Biochemist: The target is a bacterial response regulatory domain-containing protein.

Target sequence: MSNIVLLEIEEDIRLAAQIVAKNRGIVLKVYADYADYKNHTAEDDKVCSSDESESRQHNFHYIKKPYTAHQLLELISTLG

Starting antibody Fv, numbered sequentially along each chain: VH: QVQLVQSGGEVKKPGASVKVSCKASGYTSTMRNMSWVRQAPGQGLEWMGWILNLIDFTKYAQKVQGRVSMTIDTHTSTANMELRSLRSDDTAVYYCAKPVLDPESTSGNISLGVWGQGTTVTVSS VL: DVVMTQSPLSLPVTLGQPASISCRSSQSLLDSDGNNYLSWFQQRPGQSPRRLIYKVSNRDSGVPDRFSGSGSGTDFTLKISRVEAEDVGVYYCMQYVQLPLTFGGGTKVEIK

This is the structural model for those sequences.
């Protein structure tokens, strides 16, 4: 089973994402950025980043800010 | 780092309302959630509630349900807690405390990190 | 609601000696991910609380290694291996496995 990973510099958005994921029965790993994530990578991770250059550099899925709870939920559901 | 600075102490009569503010500084991103905890004189800590604006989430402790409102002004990085219909047993120090994830969290369980300095509210006739 | 019970209520200690504080919950703090969700806070006289430990045994940044936490399920312990003068204050456990967040009643540590 693939892990779903969100890279998001804003802690409060990471916190909201965890609540949304838990309510949907989705395991979501959250990190501030690639520097934090790089030592926790796993094969088959599905990674989304809210930073455009980070997403491009590492070929991650990109979610453009500002995004709503609905947009975040939709992305998590699509990846999951 | 993040600091939470609260409004000054207040003396109120029973039946009045109080609004305690909590301003975040040193926060490089938008503040979107806050928790409130109170401590009656010589007593322990009592959680009052939590607001997370991004997902329209608000949860209040049962003891204050119906009398409390919590808001966040993201423009000014200020959280507010209003407690209405004050009673003498509402006399306490009121703290804002920042909800935080544990490192490498996958659970969604939320602890409390940085706390404000506290605001003393005294309710007396 | 999860009821948190601490003992002792008051803990006079001699400087340099160990201290141990017990926290018991009315139901398991174990979540489906296999972790227990209990934090410990220190409130020095005249100050706001400060988190010492999260998830039972993980020290927060800047917390001295003389503080250690242990336990699982419903029984948890905070230990101070050698009490120092700055350790005077009230210690609270808090469960965060579910809302509402609930605290133990506190343990006052003082130098005798």
């Amino acid at each position: 089973m693939s892990n779903i990973v969100l890279l998001e510099i804003e802690e409060d958005i990471r916190l909201a994402a965890q609540i949304v994921a838990k309510n949907r029965g989705i395991v979501l790993k959250v990190y501030a950025d690639y520097a934090d994530y790089k030592n926790h990578t796993a094969e088959d991770d599905k990674v989304c980043s809210s930073d455009e250059s980070e997403s491009r550099q590492h070929n991650f899925h990109y979610i453009k800010k500002p995004y709503t709870a609905h947009q975040l939920l939709e992305l998590i559901s699509t990846l999951g | 780092q993040v600091q939470l600075v609260q409004s000054g102490g207040e003396v109120k009569k029973p039946g009045a309302s109080v609004k305690v503010s909590c301003k975040a500084s040193g926060y490089t991103s938008t503040m979107r959630n806050m928790s409130w905890v109170r401590q009656a004189p010589g007593q322990g800590l009592e959680w009052m509630g939590w607001i997370l604006n991004l997902i329209d989430f608000t949860k209040y402790a049962q003891k204050v349900q119906g009398r409390v409102s919590m808001t966040i002004d993201t423009h000014t990085s200020t959280a507010n807690m209003e407690l209405r219909s004050l009673r003498s047993d509402d006399t306490a120090v009121y703290y804002c405390a920042k909800p935080v994830l544990d490192p490498e969290s996958t659970s969604g369980n939320i602890s409390l990190g940085v706390w404000g300095q506290g605001t003393t509210v005294t309710v007396s006739s | 609601d999860v009821v948190m019970t601490q003992s002792p209520l008051s803990l006079p200690v001699t400087l340099g000696q160990p201290a141990s504080i017990s926290c018991r919950s009315s139901q398991s703090l174990l979540d489906s991910d296999g972790n227990n969700y209990l934090s410990w806070f220190q409130q020095r006289p005249g100050q706001s609380p400060r988190r010492l430990i999260y998830k039972v045994s993980n020290r927060d940044s800047g917390v001295p290694d003389r503080f250690s936490g242990s336990g699982s399920g419903t029984d948890f312990t905070l230990k101070i291996s050698r009490v120092e003068a700055e350790d005077v204050g009230v210690y609270y456990c808090m469960q965060y496995v579910q809302l509402p967040l609930t605290f133990g009643g506190g343990t006052k540590v003082e130098i005798k």

All structures and binding outcomes here are computed, not measured.

What do heavy-chain Ser29Phe and Leu54Glu do in the first round?

Structural biologist: Ser29 rests against target Glu10, and Leu54 against target Ile13 and Ala16. The pair ranks worse, so the start remains the working design. Phe29 has no stable contact and Glu54 keeps only Ile13; a charge may suit that nonpolar patch poorly.

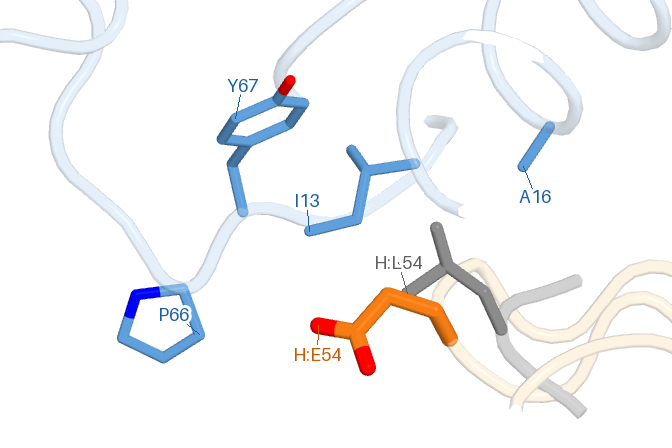
Heavy-chain Leu54Glu (old side chain gray, new orange) with target Ile13, Ala16 and Tyr67 (blue). Each close-up shows one of several predicted models, with close polar atoms joined by dashes; the text counts only contacts that most of the models share.

Biochemist: What about light-chain Asp31Thr?

Structural biologist: Asp31 forms a salt bridge with target Lys22. The replacement is predicted to be neutral and is not kept. The bridge disappears, suggesting it contributes little.

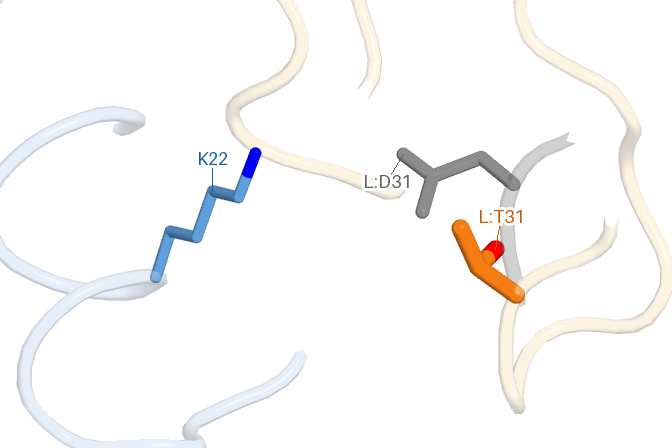
Light-chain Asp31Thr with target Lys22.

Biochemist: And heavy-chain Arg32Tyr, Leu52Ile and Ile110Leu?

Structural biologist: Arg32 bridges to target Glu10 and contacts Asp12 and Ile13; Leu52 meets target Ala16, and Ile110 target Leu15. The set is predicted to be tolerated, but is not adopted. Tyr32 loses the bridge, while Ile52 gains target Leu15 and Ile19 as heavy-chain Trp50 loses them, so gains and losses may cancel.

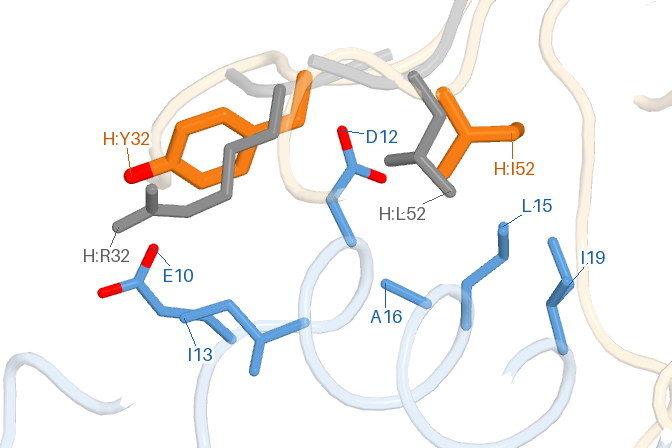
Heavy-chain Arg32Tyr and Leu52Ile with target Glu10, Asp12, Leu15 and Ile19.

Biochemist: Heavy-chain Arg32Lys with Val100Tyr?

Structural biologist: Arg32 holds that same bridge, and Val100 grazes target Glu11 and Leu15. Predicted affinity falls. No reliable pose emerges, so contacts cannot explain why.

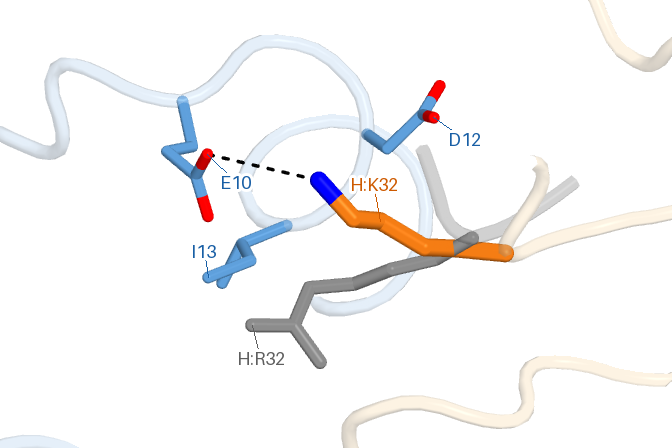
Heavy-chain Arg32Lys with target Glu10, Asp12 and Ile13.

Biochemist: How does heavy-chain Ser107Arg fare?

Structural biologist: Ser107 brushes target Gln18 and Lys22. Computed binding goes up, and Arg107 joins the working design. It makes a backbone hydrogen bond with Lys22, and heavy-chain Gly108 gains one with Gln18. These may outweigh having two positive charges close together.

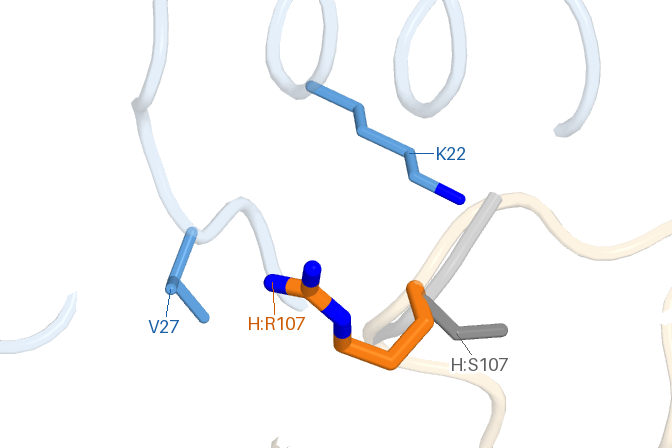
Heavy-chain Ser107Arg with target Lys22 and Val27.

Biochemist: Next, heavy-chain Leu52Met, Ser105Thr and Gly108Glu?

Structural biologist: Leu52 lies against target Leu15 and Ala16, while the other two hydrogen-bond to target Gln18. The trio is predicted to be severely damaging. Its placement is too uncertain to reveal a cause.

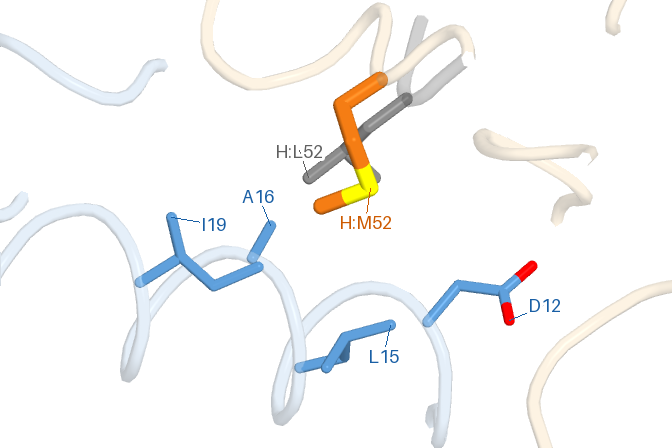
Heavy-chain Leu52Met with target Leu15, Ala16 and Ile19.

Biochemist: What of heavy-chain Thr30Asn and Leu54Ala?

Structural biologist: Thr30 skims target Glu10 and Asp12; Leu54 covers target Ile13 and Ala16. This round ranks worse. Asn30 only skims Asp12, and Ala54 keeps just Ile13, perhaps being too small to fill the patch.

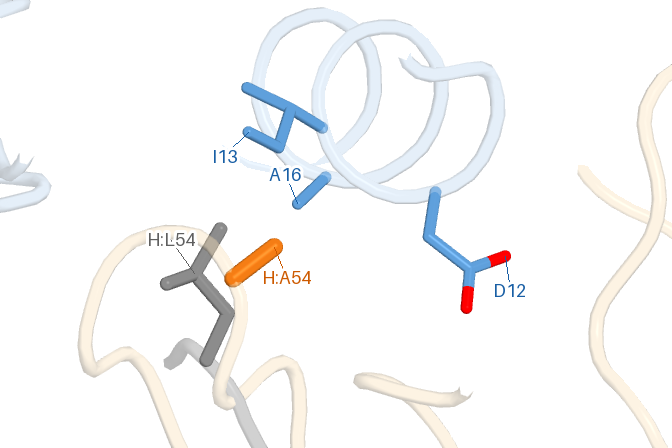
Heavy-chain Leu54Ala with target Asp12, Ile13 and Ala16.

Biochemist: And heavy-chain Ser29Ile with Arg107Pro?

Structural biologist: Ser29 touches target Glu10, and Arg107 bonds to target Lys22. Computed binding goes down. Ile29 retains its contact, but Pro107 loses the backbone bond, possibly because proline restricts the loop and lacks an amide hydrogen.

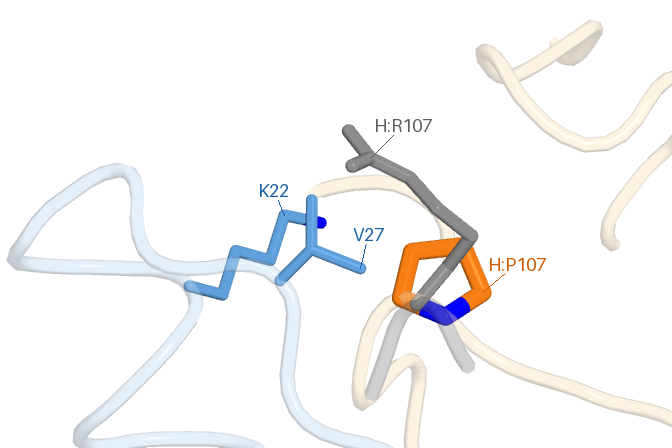
Heavy-chain Arg107Pro with target Lys22 and Val27.

Biochemist: What happens with heavy-chain Gly113Asp and light-chain Leu99Glu?

Structural biologist: Neither original residue touches the target consistently. The pair is predicted to be beneficial and is carried forward. The new residues make no lasting contact either. Heavy-chain Asn33 rearranges its bonding to target Asp12, but the contacts offer no clear explanation.

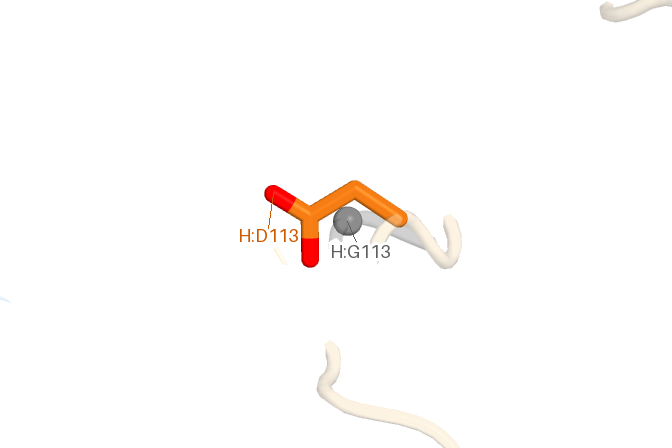
Heavy-chain Gly113Asp, with no target residue near enough to draw.

Biochemist: Heavy-chain Asn33Gly, Leu54Ile and Arg107Asp?

Structural biologist: Asn33 hydrogen-bonds to target Asp12, and Arg107 to target Lys22; Leu54 contacts target Ile13, Ala16 and Tyr67. Predicted affinity falls sharply. The pose shifts: Gly33 loses Asp12, Ile54 keeps only Ile13, and Asp107 hardly reaches Lys22. This round alone cannot separate those losses.

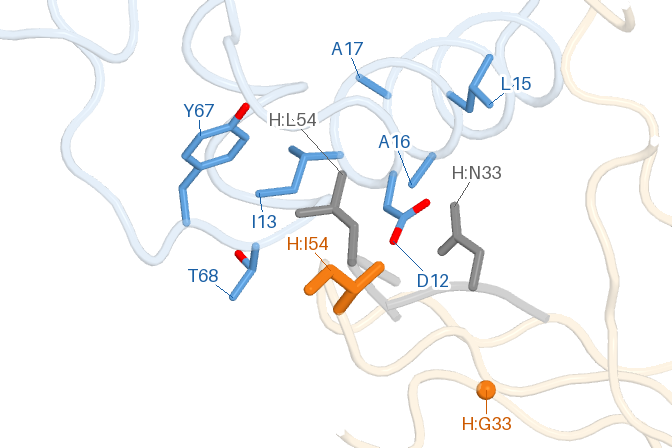
Heavy-chain Leu54Ile and Asn33Gly with target Asp12, Ile13, Ala16 and Tyr67.

Biochemist: How about heavy-chain Pro99Arg and Ser105Arg?

Structural biologist: Pro99 lightly touches target Leu15, and Ser105 hydrogen-bonds to target Gln18. The variant ranks far worse. It has no dependable pose, so disruption of the loop by two bulky charges is only a guess.

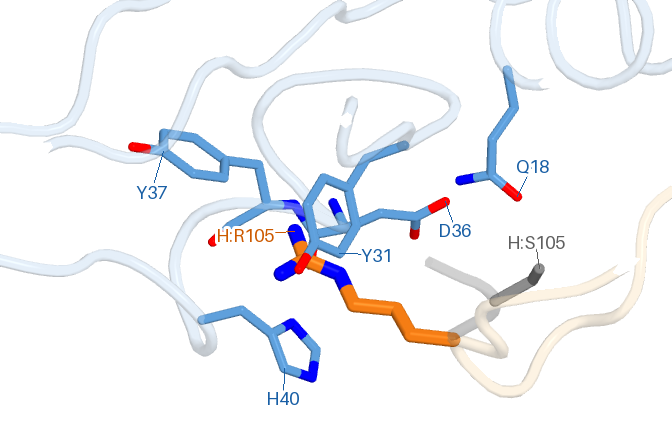
Heavy-chain Ser105Arg, laid onto the earlier design's pose, with target Gln18, Tyr31 and His40.

Biochemist: And heavy-chain Leu54Ile and Arg107Asp, leaving Asn33 alone?

Structural biologist: Leu54 again starts on target Ile13, Ala16 and Tyr67, and Arg107 on target Lys22. Computed binding is about unchanged, and the working design stays. In a shifted pose, Ile54 meets target Asp12 and Ile13, and Asp107 target Lys29. This implicates Asn33Gly in the earlier trio's steep drop, probably through its lost bonds to Asp12.

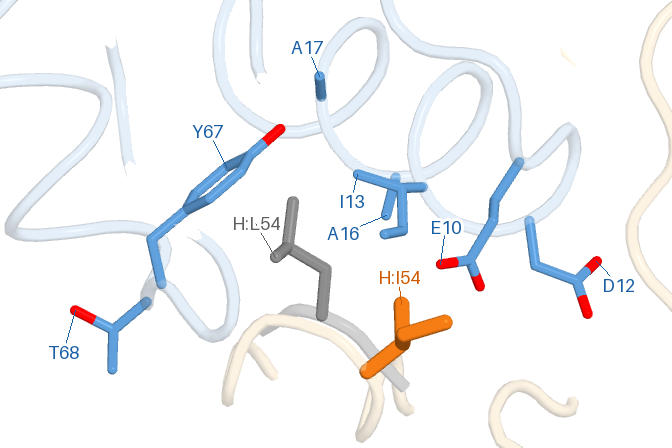
Heavy-chain Leu54Ile with target Asp12, Ile13, Ala16 and Tyr67.

Biochemist: What do heavy-chain Leu54Val and Thr106Pro do?

Structural biologist: Leu54 occupies that same patch, while Thr106 lies against target Val27 and Lys29. Predicted affinity rises, and both are kept. The pose shifts, putting Val54 on target Asp12 and Ile13. Pro106 contacts target Lys29 and Tyr31 and makes backbone hydrogen bonds with target Gln18 and Val30. Proline may set the loop favorably here, though neither replacement is tested alone.

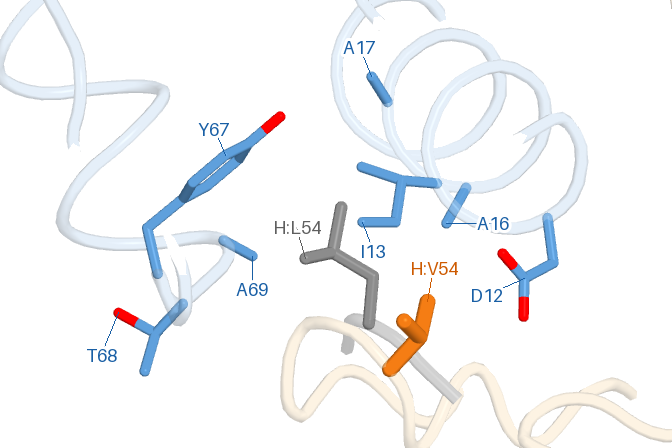
Heavy-chain Leu54Val with target Asp12, Ile13, Ala16 and Tyr67.

Biochemist: Then heavy-chain Ile55Leu, Leu101Tyr and Arg107Asn?

Structural biologist: Ile55 contacts target Ala16, Val20 and Tyr67 through Ala69. Leu101 only grazes target Glu11, Arg14, Leu15 and Val30, and Arg107 now rests on target Val27 and Lys29. The set is predicted to be advantageous and enters the working design. Leu55 trades Val20 for target Ala17, and Asn107 brushes target Lys22. Tyr101 settles against the residues leucine grazed and hydrogen-bonds to Arg14. Its larger, polar-tipped ring plausibly helps, but the credit belongs to the set.

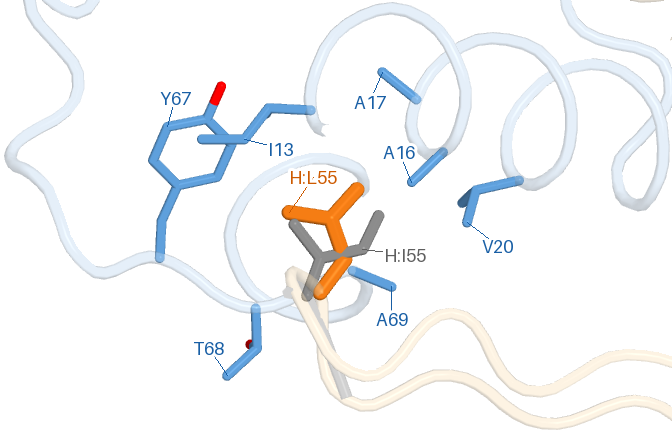
Heavy-chain Ile55Leu with target Ala16, Ala17, Val20 and Tyr67 through Ala69.

Biochemist: Heavy-chain Val54Asn with Val100Phe?

Structural biologist: Val54 sits on target Ile13, and Val100 scarcely reaches target Leu15. Computed binding goes down steeply. Both contacts persist, but heavy-chain Arg32 loses a salt bridge to target Asp12, and heavy-chain Tyr101 loses target Val30. Polarity at 54 or bulk at 100 could be responsible.

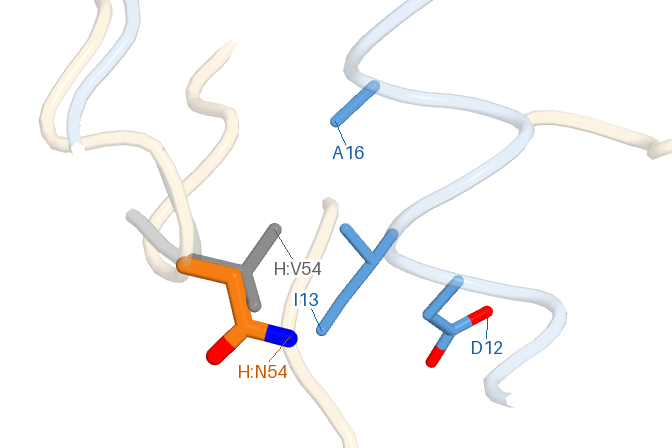
Heavy-chain Val54Asn with target Asp12, Ile13 and Ala16.

Biochemist: What about heavy-chain Asn33Arg and Asn109Tyr, plus light-chain Gln98Asp?

Structural biologist: Asn33 bonds to the backbone of target Asp12; Asn109 bonds to target Lys22, which Gln98 skims. The combination is predicted to be strongly deleterious. Arg33 gains a salt bridge with Asp12, but Tyr109 loses its hydrogen bond and Asp98 has no stable contact. The bridge apparently cannot make up for the losses.

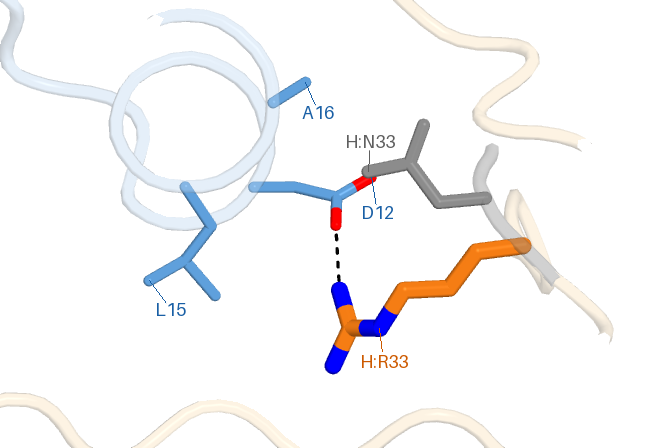
Heavy-chain Asn33Arg with target Asp12, Leu15 and Ala16.

Biochemist: And heavy-chain Leu55Lys with Tyr101Leu?

Structural biologist: Leu55 nestles among target Ala16, Ala17 and Tyr67 through Ala69, with a backbone bond to Ala69. Tyr101 covers target Glu11, Arg14, Leu15 and Val30. The pair ranks far worse. Lys55 merely brushes Ala69 and Leu101 keeps only Leu15, so lost packing at both sites is the likely cause.

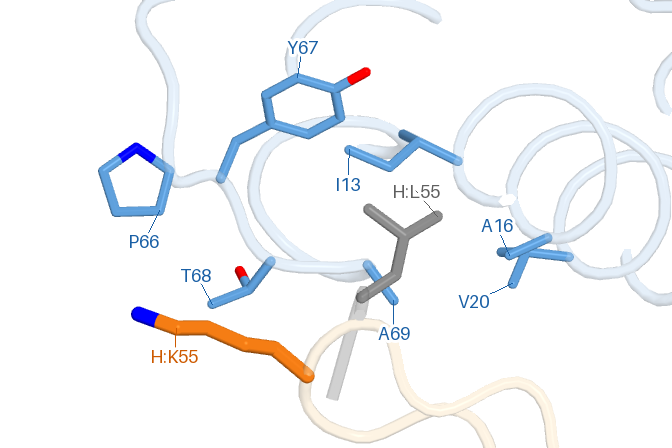
Heavy-chain Leu55Lys with target Ala16 and Tyr67 through Ala69.

Biochemist: Which design is best overall?

Structural biologist: The one carrying heavy-chain Leu54Val, Ile55Leu, Leu101Tyr, Thr106Pro, Ser107Asn and Gly113Asp, with light-chain Leu99Glu. It ranks far better than the start, and its interface is confidently predicted.

Final sequence: VH: QVQLVQSGGEVKKPGASVKVSCKASGYTSTMRNMSWVRQAPGQGLEWMGWILNVLDFTKYAQKVQGRVSMTIDTHTSTANMELRSLRSDDTAVYYCAKPVYDPESPNGNISLDVWGQGTTVTVSS VL: DVVMTQSPLSLPVTLGQPASISCRSSQSLLDSDGNNYLSWFQQRPGQSPRRLIYKVSNRDSGVPDRFSGSGSGTDFTLKISRVEAEDVGVYYCMQYVQEPLTFGGGTKVEIK

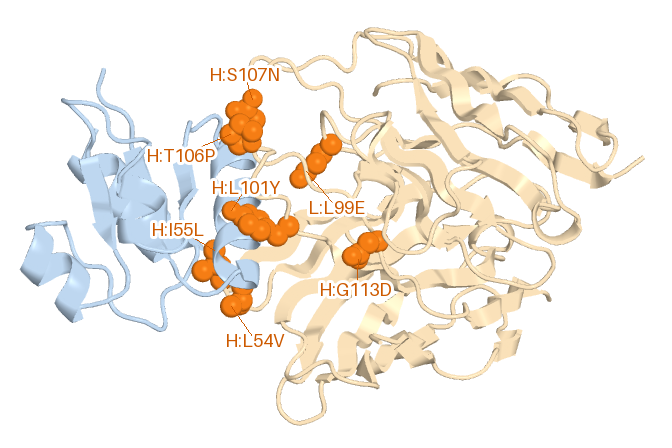
The final complex, target pale blue and binder pale orange, with side chains that differ from the start as orange spheres.

Biochemist: So what does this target want from a binder?

Structural biologist: The predictions favor nonpolar packing on the helix bearing target Ile13, Leu15, Ala16 and Ile19, supplied by heavy-chain Trp50, Leu52, Val54, Leu55 and Ile110. The best design also extends Leu55 to target Ala69 and lays heavy-chain Tyr101 against target Arg14.

Around that core, they favor polar partners: heavy-chain Arg32 for target Glu10 and Asp12, heavy-chain Asn33 for the Asp12 backbone, and heavy-chain Ser105 and Asn109 for target Gln18 and Lys22.

On the heavy chain, the clearest thing to avoid is glycine at 33. With less certainty, because these replacements come in combinations, the predictions also disfavor alanine or polar residues at 54, lysine at 55, aromatic rings at 100, larger residues at 105 and proline at 107.